Shaping a minibinder against a 3-hydroxyanthranilate 3,4-dioxygenase-like protein

A tryptophan, with its broad indole ring, sits on a strand in the binding site of our target, a 3-hydroxyanthranilate 3,4-dioxygenase-like protein from jawed vertebrates. A helical minibinder of 68 residues faces it. All structures and rankings here come from computed interfaces, and no experiment stands behind them.

Target, possibly a single domain: ELLKETPFPLNSTTVMEPFSFQGWLSDHRGEIKQKKSLSMFGDNFETEVIAYGPGTTEKSKKNSDIWIWQLEGTSTVTMDGKTLTLSAGDSLLVRAQSMYCWKRAEECVALCIAQDPKRKQPYT

Starting binder: SEDRESVLGLYRVLRDIVSSMGEKKGKEELAREYAEELERVYREKEDIGEAKRDLIEIAKRAAQELKR

Predicted structure:
């Protein structure tokens, strides 16, 4: 099947449009640096994809697992006294309810992906 | 939102990042294989939550393998 060749997703008016993450990043690199992060998209509490630039996320705790994917440069994540260094290509899962601090070097670009589409997210 | 468009958005982002990393690491063939896995999930997983979870799991594997 061609994708199966059906209009995709079936009967959707949404057209498969070209997307280039490097193009998006090039267009938004200044904004990411100025604001420390920029959401690429997210649907309330179920999935967020956020690009992070240089800066510090101080003492933070999330109610869902987050996955950090270091794309450029370096960063460090400190959790419960342990410090982990992320270089380009590295990724790290931060479990829900873990207290962490995340320091991102000047050339850092990383993604943070939060996912829990079925989990109620209590705030503390 | 829970609609299919959010699965498309996630798929597109992860596909492009995996492809870009493959190009930077000189591993375009391996990255293409992961891009195909991402595409299969997008095409075939009807449950939105499961699709998003599977896409992320594939991206995690790709991140590890492309880093090597």
């Amino acid at each position: 099947e061609l994708l199966k060749e059906t209009p995709f997703p079936l009967n959707s008016t949404t057209v498969m449009e070209p997307f280039s993450f490097q193009g998006w990043l090039s267009d938004h690199r200044g904004e990411i640096k100025q604001k420390k992060s920029l959401s690429m998209f997210g649907d309330n509490f179920e999935t967020e994809v956020i690009a992070y630039g240089p800066g510090t996320t101080e003492k933070s705790k999330k109610n869902s697992d987050i996955w950090i994917w270091q794309l450029e440069g370096t960063s460090t994540v400190t959790m419960d006294g342990k410090t982990l260094t992320l270089s380009a290509g590295d990724s790290l899962l931060v479990r829900a309810q873990s207290m962490y601090c995340w320091k991102r070097a000047e050339e850092c670009v990383a993604l943070c992906i939060a996912q829990d589409p079925k989990r109620k997210q209590p705030y503390t | 939102s829970e609609d299919r468009e959010s699965v498309l958005g996630l798929y597109r982002v992860l596909r492009d990042i995996v492809s870009s990393m493959g190009e930077k690491k000189g591993k375009e063939e391996l990255a293409r294989e992961y891009a195909e896995e991402l595409e299969r999930v997008y095409r075939e997983k009807e449950d939105i939550g499961e699709a998003k979870r599977d896409l992320i799991e594939i991206a995690k594997r790709a991140a590890q393998e492309l880093k090597r």

Each step makes substitutions in the binder and is compared with the parent sequence, the best design so far.

Q: Binder Ile17, on helix 1, lies against target Phe21, Trp69, Leu71 and Leu111, while Ala59, on helix 3, meets target Trp67. What does p.Ile17Met/p.Ala59Ile do?

A: It ranks lower, with no reliable placement on the target. These hydrophobic contacts may be sensitive to shape, though either substitution could be responsible.

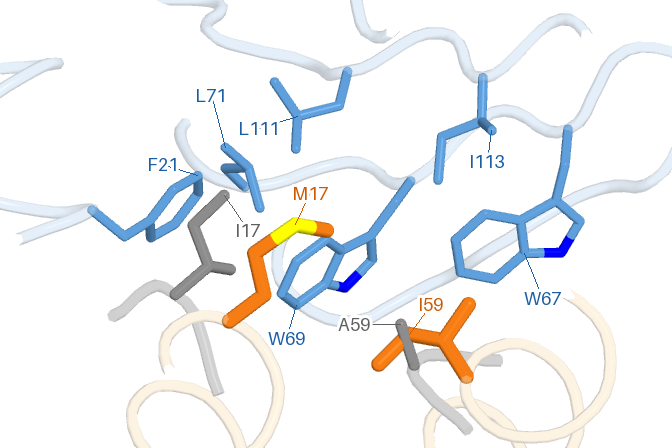
The p.Ile17Met/p.Ala59Ile site with target Phe21, Trp67 and Trp69, showing old side chains in gray, new in orange and target residues in blue. The close-ups each come from a single predicted structure, whose polar contacts are dashed; the text counts only contacts that most of the models share.

Q: Binder Arg12 hydrogen-bonds to the backbone of target Val15 and Glu17, and Asp16 to that of target Phe21. Both touch target Phe19. How does p.Arg12Lys/p.Asp16Asn fare?

A: This is a predicted loss, and the binding mode is uncertain. Even similar side chains differ in hydrogen bonding, which may matter at either position.

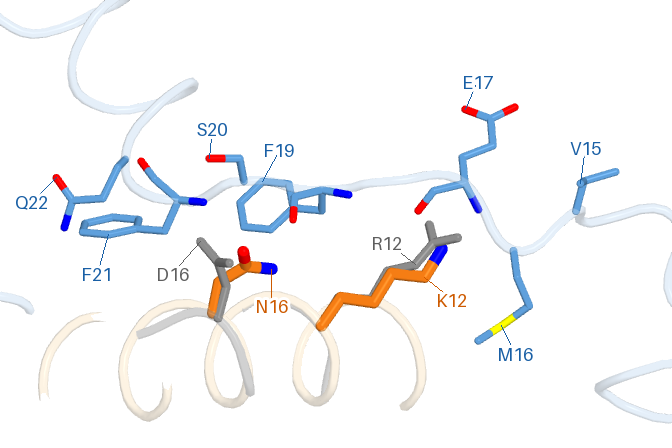
The p.Arg12Lys/p.Asp16Asn variant laid onto the earlier pose, near target Val15, Glu17, Phe19 and Phe21.

Q: Binder Glu2 sits near the like-charged target Glu46, and Ala63 rests on target Trp67 and Trp69. What follows from p.Glu2Lys/p.Ala63Leu?

A: The design ranks far lower and finds no dependable pose. Leucine may crowd the tryptophans, outweighing any relief of repulsion.

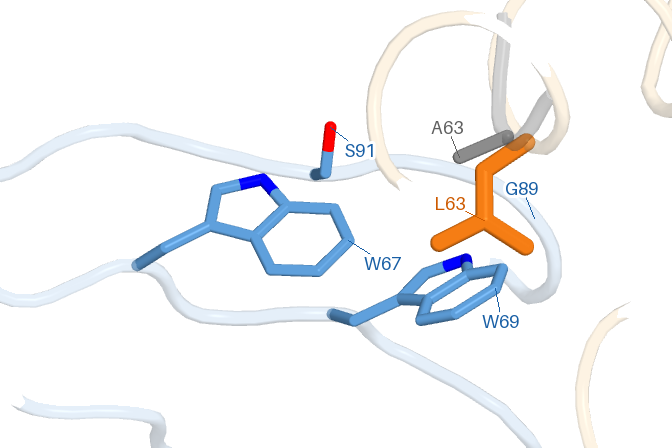
The p.Ala63Leu substitution laid onto the earlier pose, beside target Trp67 and Trp69.

Q: Binder Tyr42, on helix 2, has no lasting target contact, while Lys60 lies along target Trp67. What about p.Tyr42Phe/p.Lys60Tyr?

A: A large predicted loss follows, leaving the placement unclear. A rigid ring may fit Trp67 less well than lysine's flexible chain, or the lost hydroxyl at 42 may affect the binder's fold.

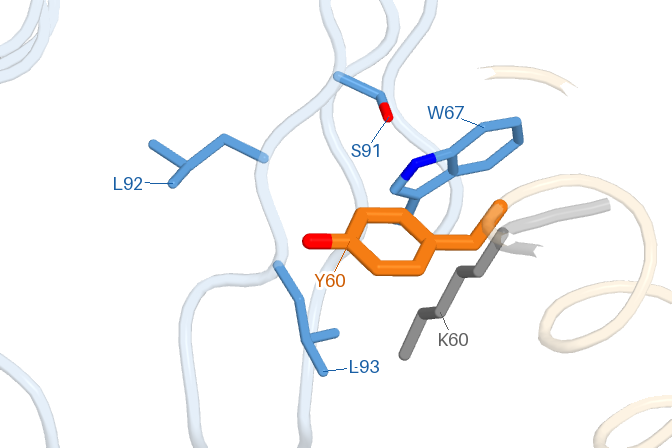
The p.Lys60Tyr substitution near target Trp67 and Leu93.

Q: Binder Lys67 touches target Gly89 and forms a salt bridge with target Asp90. What happens with p.Lys67Ile?

A: It ranks far lower, without a trustworthy pose. Isoleucine cannot pair with a carboxylate, so this lone substitution suggests that the salt bridge helps anchor helix 3.

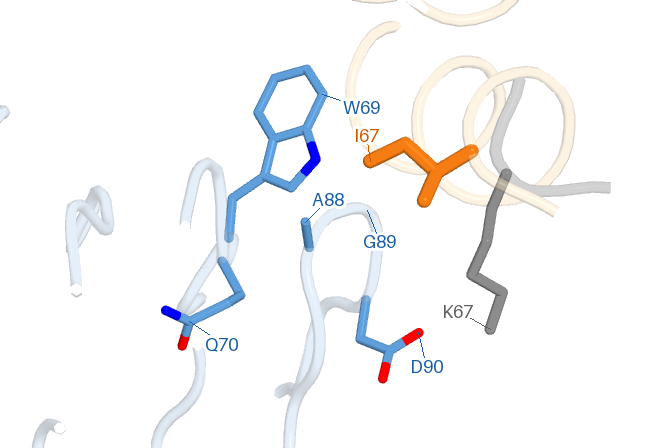
The p.Lys67Ile variant laid onto the earlier pose, near target Gly89 and Asp90.

Q: Binder Ser6 grazes target Phe41, and Tyr42 makes no regular target contact. Where does p.Ser6Trp/p.Tyr42Asn land?

A: Far lower, with no settled position on the target. Tryptophan may be too bulky here, or asparagine may undermine the binder's own packing.

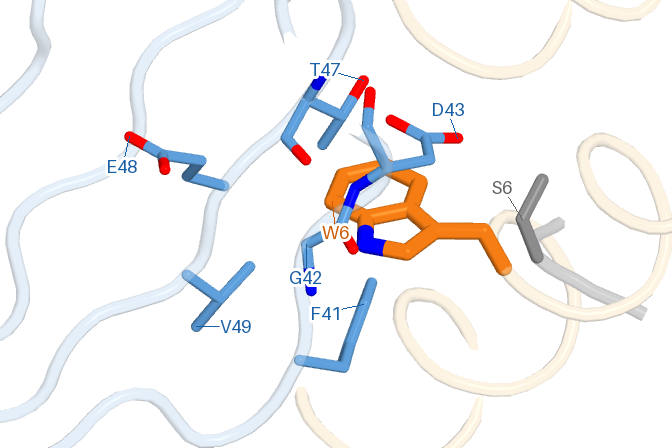
The p.Ser6Trp substitution laid onto the earlier pose, near target Phe41 and Asp43.

Q: Binder Gly9, on helix 1, only brushes target Phe41. What does p.Gly9Tyr bring?

A: It brings a predicted gain and is carried into the parent sequence. Tyr9 nestles against target Phe19 and Phe41, probably covering aromatic surface that glycine leaves bare. Replacing glycine may also steady the helix.

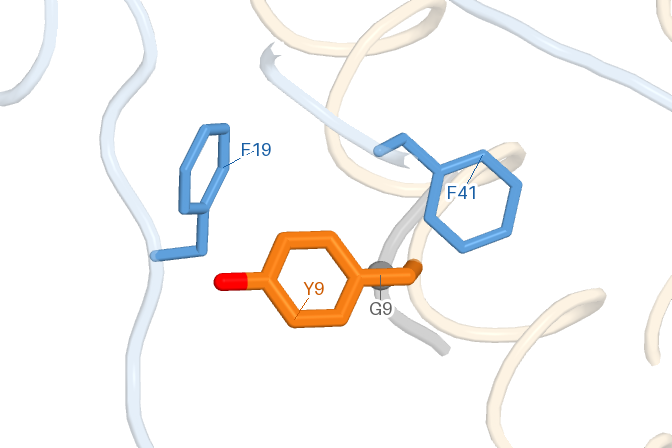
The p.Gly9Tyr substitution with target Phe19 and Phe41.

Q: Binder Asp16 now touches target Ser20 and Phe21, hydrogen-bonding to the latter's backbone. How does p.Asp16Glu compare?

A: It ranks lower. Glu16 still touches Phe21 but loses the hydrogen bond. The binder shifts, its Ser6 leaving target Phe41 and its Arg12 leaving target Phe19. With charge unchanged, the extra length is the likely problem.

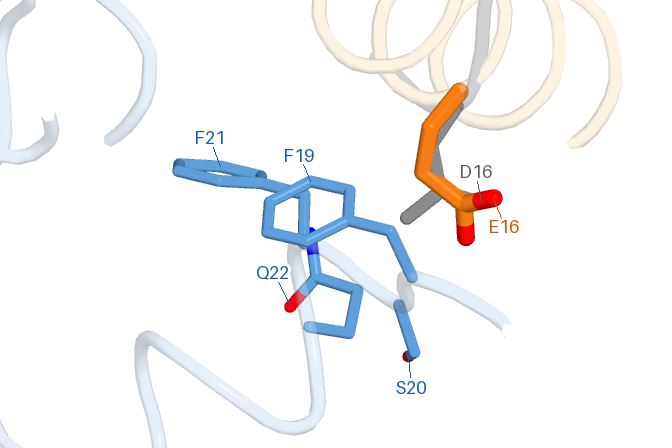
The p.Asp16Glu substitution beside target Ser20 and Phe21.

Q: Binder Ser19 has no consistent target contact, and binder Ser20 just reaches target Gln22. What comes of p.Ser19Arg/p.Ser20Glu?

A: The pair ranks higher and joins the parent sequence. Glu20 lies against Gln22 and hydrogen-bonds to it, while Arg19 finds no regular partner and binder Ser6 slips off target Phe41. Glutamate's reach plausibly helps, but its share is not isolated.

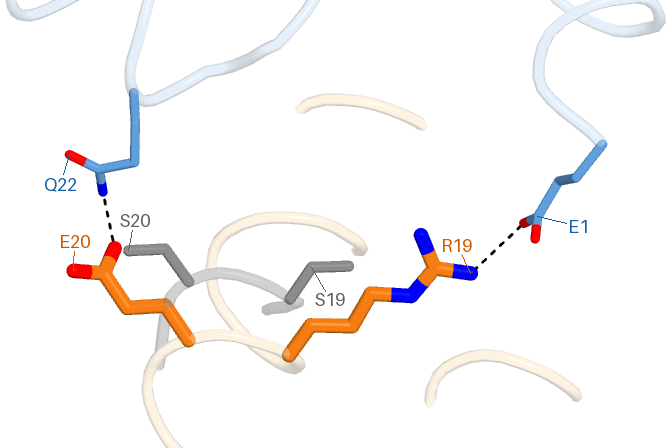
The p.Ser19Arg/p.Ser20Glu substitutions with target Glu1 and Gln22.

Q: Binder Ile17 still meets target Phe21, Trp69, Leu71 and Leu111, and Lys60 meets target Trp67. What is the effect of p.Ile17Val/p.Lys60Met?

A: The predicted loss is large. Val17 keeps the aromatic partners but loses both leucines, while Met60 stays on Trp67. The pose moves, and binder Leu10 leaves target Phe41. Valine may underfill the hollow, though the lost charge at 60 could contribute.

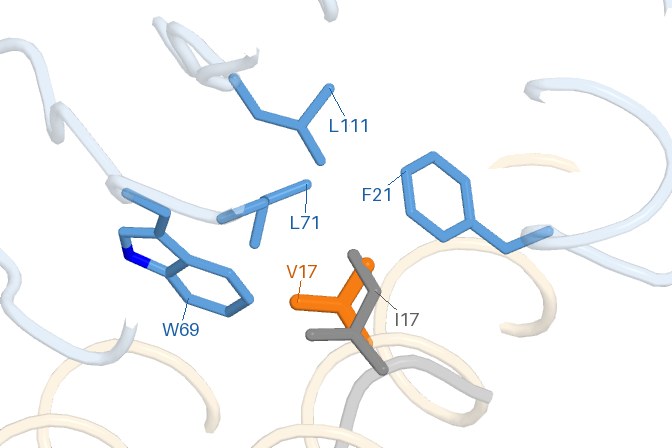
The p.Ile17Val substitution among target Phe21, Trp69, Leu71 and Leu111.

Q: Binder Asp3 skims target Phe45, and Glu50, on helix 3, has no stable target contact. What does p.Asp3Val/p.Glu50His do?

A: The ranking is essentially unchanged, so the parent sequence stays. Neither new residue holds on to the target, which fits their peripheral positions.

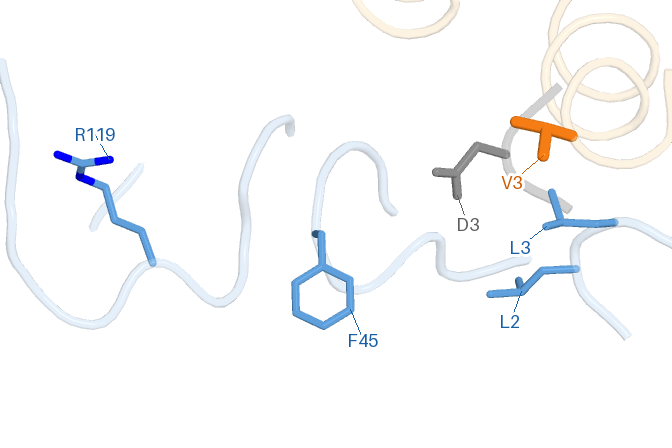
The p.Asp3Val substitution near target Phe45 and Arg119.

Q: Binder Arg12 rests on target Phe19, and Ala59 now meets target Trp67 and Trp69. How does p.Arg12Gly/p.Ala59Gly fare?

A: It ranks far lower. Both glycines hardly reach those rings. In the shifted pose, binder Arg15 finds target Pro18 and binder Met21 finds target Trp69, but binder Glu20 stops packing against target Gln22 and the Lys67 salt bridge breaks. Lost packing and looser helices are both plausible causes.

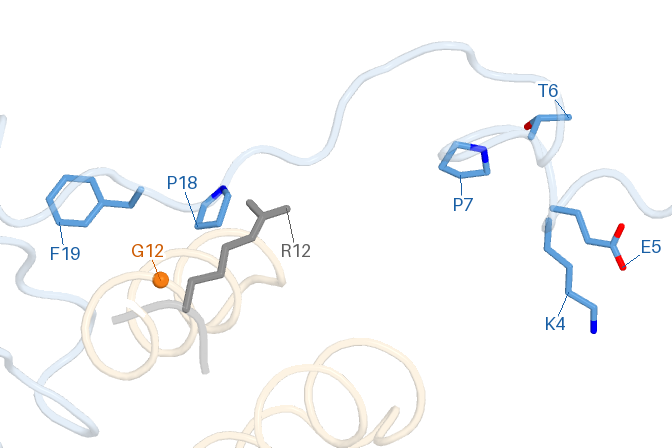
The p.Arg12Gly substitution near target Pro18 and Phe19.

Q: Binder Glu2 now lightly touches target Phe45. What happens with p.Glu2Arg?

A: The design ranks about level and is not kept. Arg2 merely grazes target Asp43. Charge seems unimportant here, which casts more suspicion on Leu63 in the earlier pair.

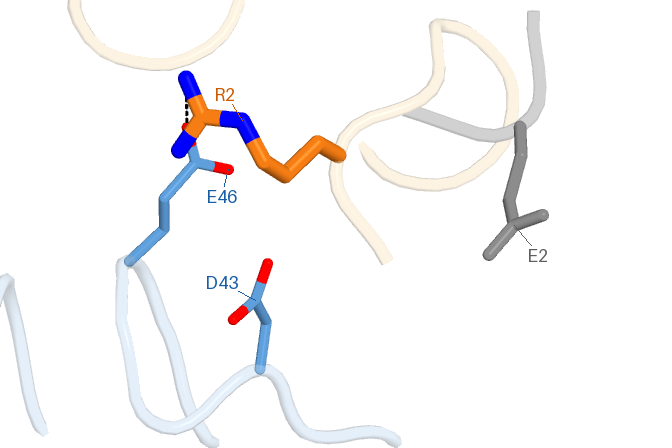
The p.Glu2Arg substitution near target Asp43 and Glu46, with the old binder laid onto the new pose.

Q: Binder Asp3 skims target Phe45, while Leu10 sits against target Phe41. What follows from p.Asp3Pro/p.Leu10Met?

A: A large loss is predicted. Pro3 has no lasting contact, Met10 trades Phe41 for target Thr47, and the binder shifts, taking Ala59 off target Trp69. Losing leucine's fit may be costly, although proline could also disturb the helix.

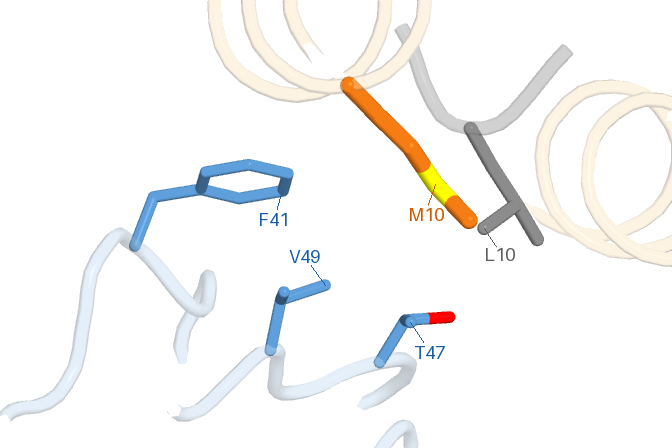
The p.Leu10Met substitution with target Phe41, Thr47 and Val49.

Q: Binder Lys60 lies on target Trp67, and Lys67 pairs with target Asp90. Where does p.Lys60Ile/p.Lys67Ile rank?

A: Far lower, with no convincing pose. Ile67 alone gives a large predicted loss in an earlier step, so this says little about Ile60.

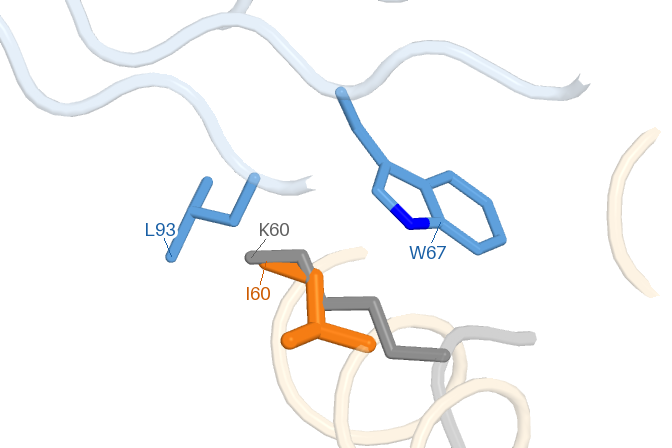
The p.Lys60Ile substitution near target Trp67 and Leu93.

Q: Binder Ile17 occupies the hollow of target Phe21, Trp69, Leu71 and Leu111, while Glu50 lacks a regular partner. What about p.Ile17Leu/p.Glu50Val?

A: The outcome is a large predicted loss and an unresolved placement. Leucine has the same volume but branches differently, so shape may matter. Val50, which is less suited to a helix, cannot be excluded.

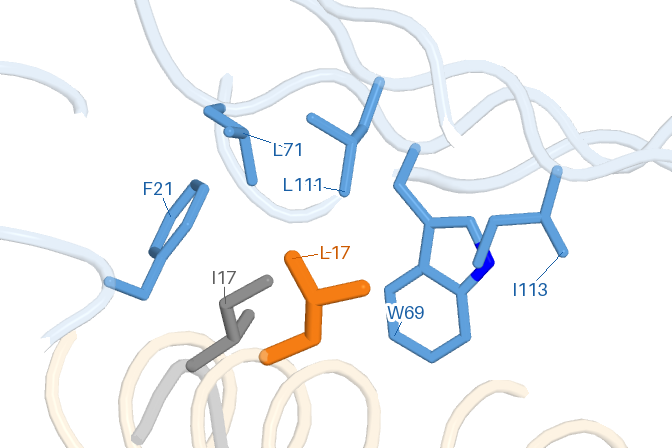
The p.Ile17Leu substitution among target Phe21, Trp69, Leu71 and Leu111.

Q: Binder Asp16 touches target Phe21 and hydrogen-bonds to its backbone, while binder Met21 meets target Gly89. What does p.Asp16Ser/p.Met21Glu do?

A: It ranks higher and is adopted. Ser16 keeps the hydrogen bond and touches target Phe19, while Glu21 lies against target Trp69 and Leu71. As the pose shifts, binder Val18 reaches Trp69, and Glu20 trades its earlier hydrogen bond for bonds to the backbone of target Phe21 and Gln22. Binder Tyr9 leaves Phe19, and Ala59 leaves Trp69. A smaller residue at 16 may let helix 1 settle differently, but the credit cannot be divided.

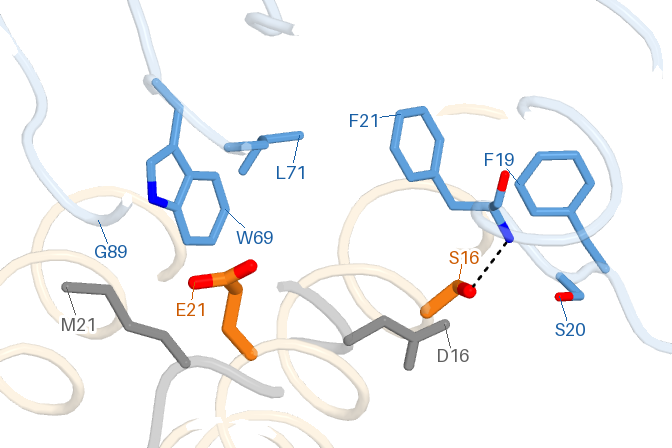
The p.Asp16Ser/p.Met21Glu substitutions with target Phe19, Phe21, Trp69 and Leu71.

The best design overall carries p.Gly9Tyr/p.Asp16Ser/p.Ser19Arg/p.Ser20Glu/p.Met21Glu. It ranks far higher than the start, and its interface is predicted with confidence.

Final binder: SEDRESVLYLYRVLRSIVREEGEKKGKEELAREYAEELERVYREKEDIGEAKRDLIEIAKRAAQELKR

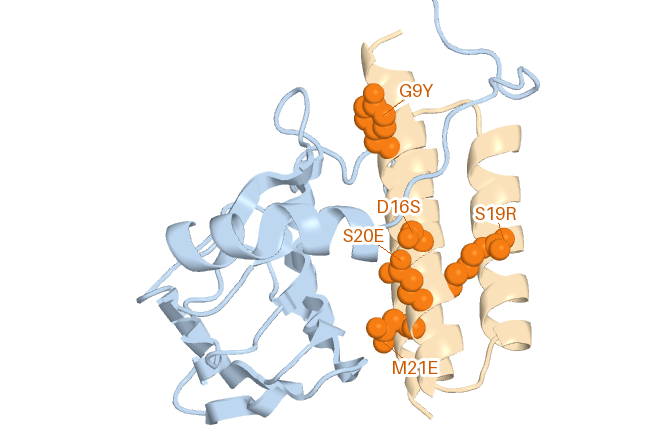
The final complex, with the target pale blue, the binder pale orange and side chains that differ from the start as orange spheres.

The predictions favor a closely fitted hydrophobic face with polar anchors at its edges. On binder helix 1, that means tyrosine at 9 and leucine at 10 against target Phe41, Arg12 and Val13 on target Phe19, and isoleucine at 17 in the hollow beside target Trp69. Binder position 16 appears to suit a short side chain that hydrogen-bonds to the target Phe21 backbone, with glutamates at 20 and 21 reaching target Gln22 and Trp69, respectively.

On binder helix 3, the predictions favor alanines at 59 and 63 and lysine at 60 over target Trp67, and above all lysine at 67 opposite target Asp90. The clearest things to avoid are removing that charge and lengthening Asp16 to glutamate. Paired substitutions also caution against reshaping Ile17, adding bulk against the tryptophans, putting glycine at contact positions or replacing Tyr42.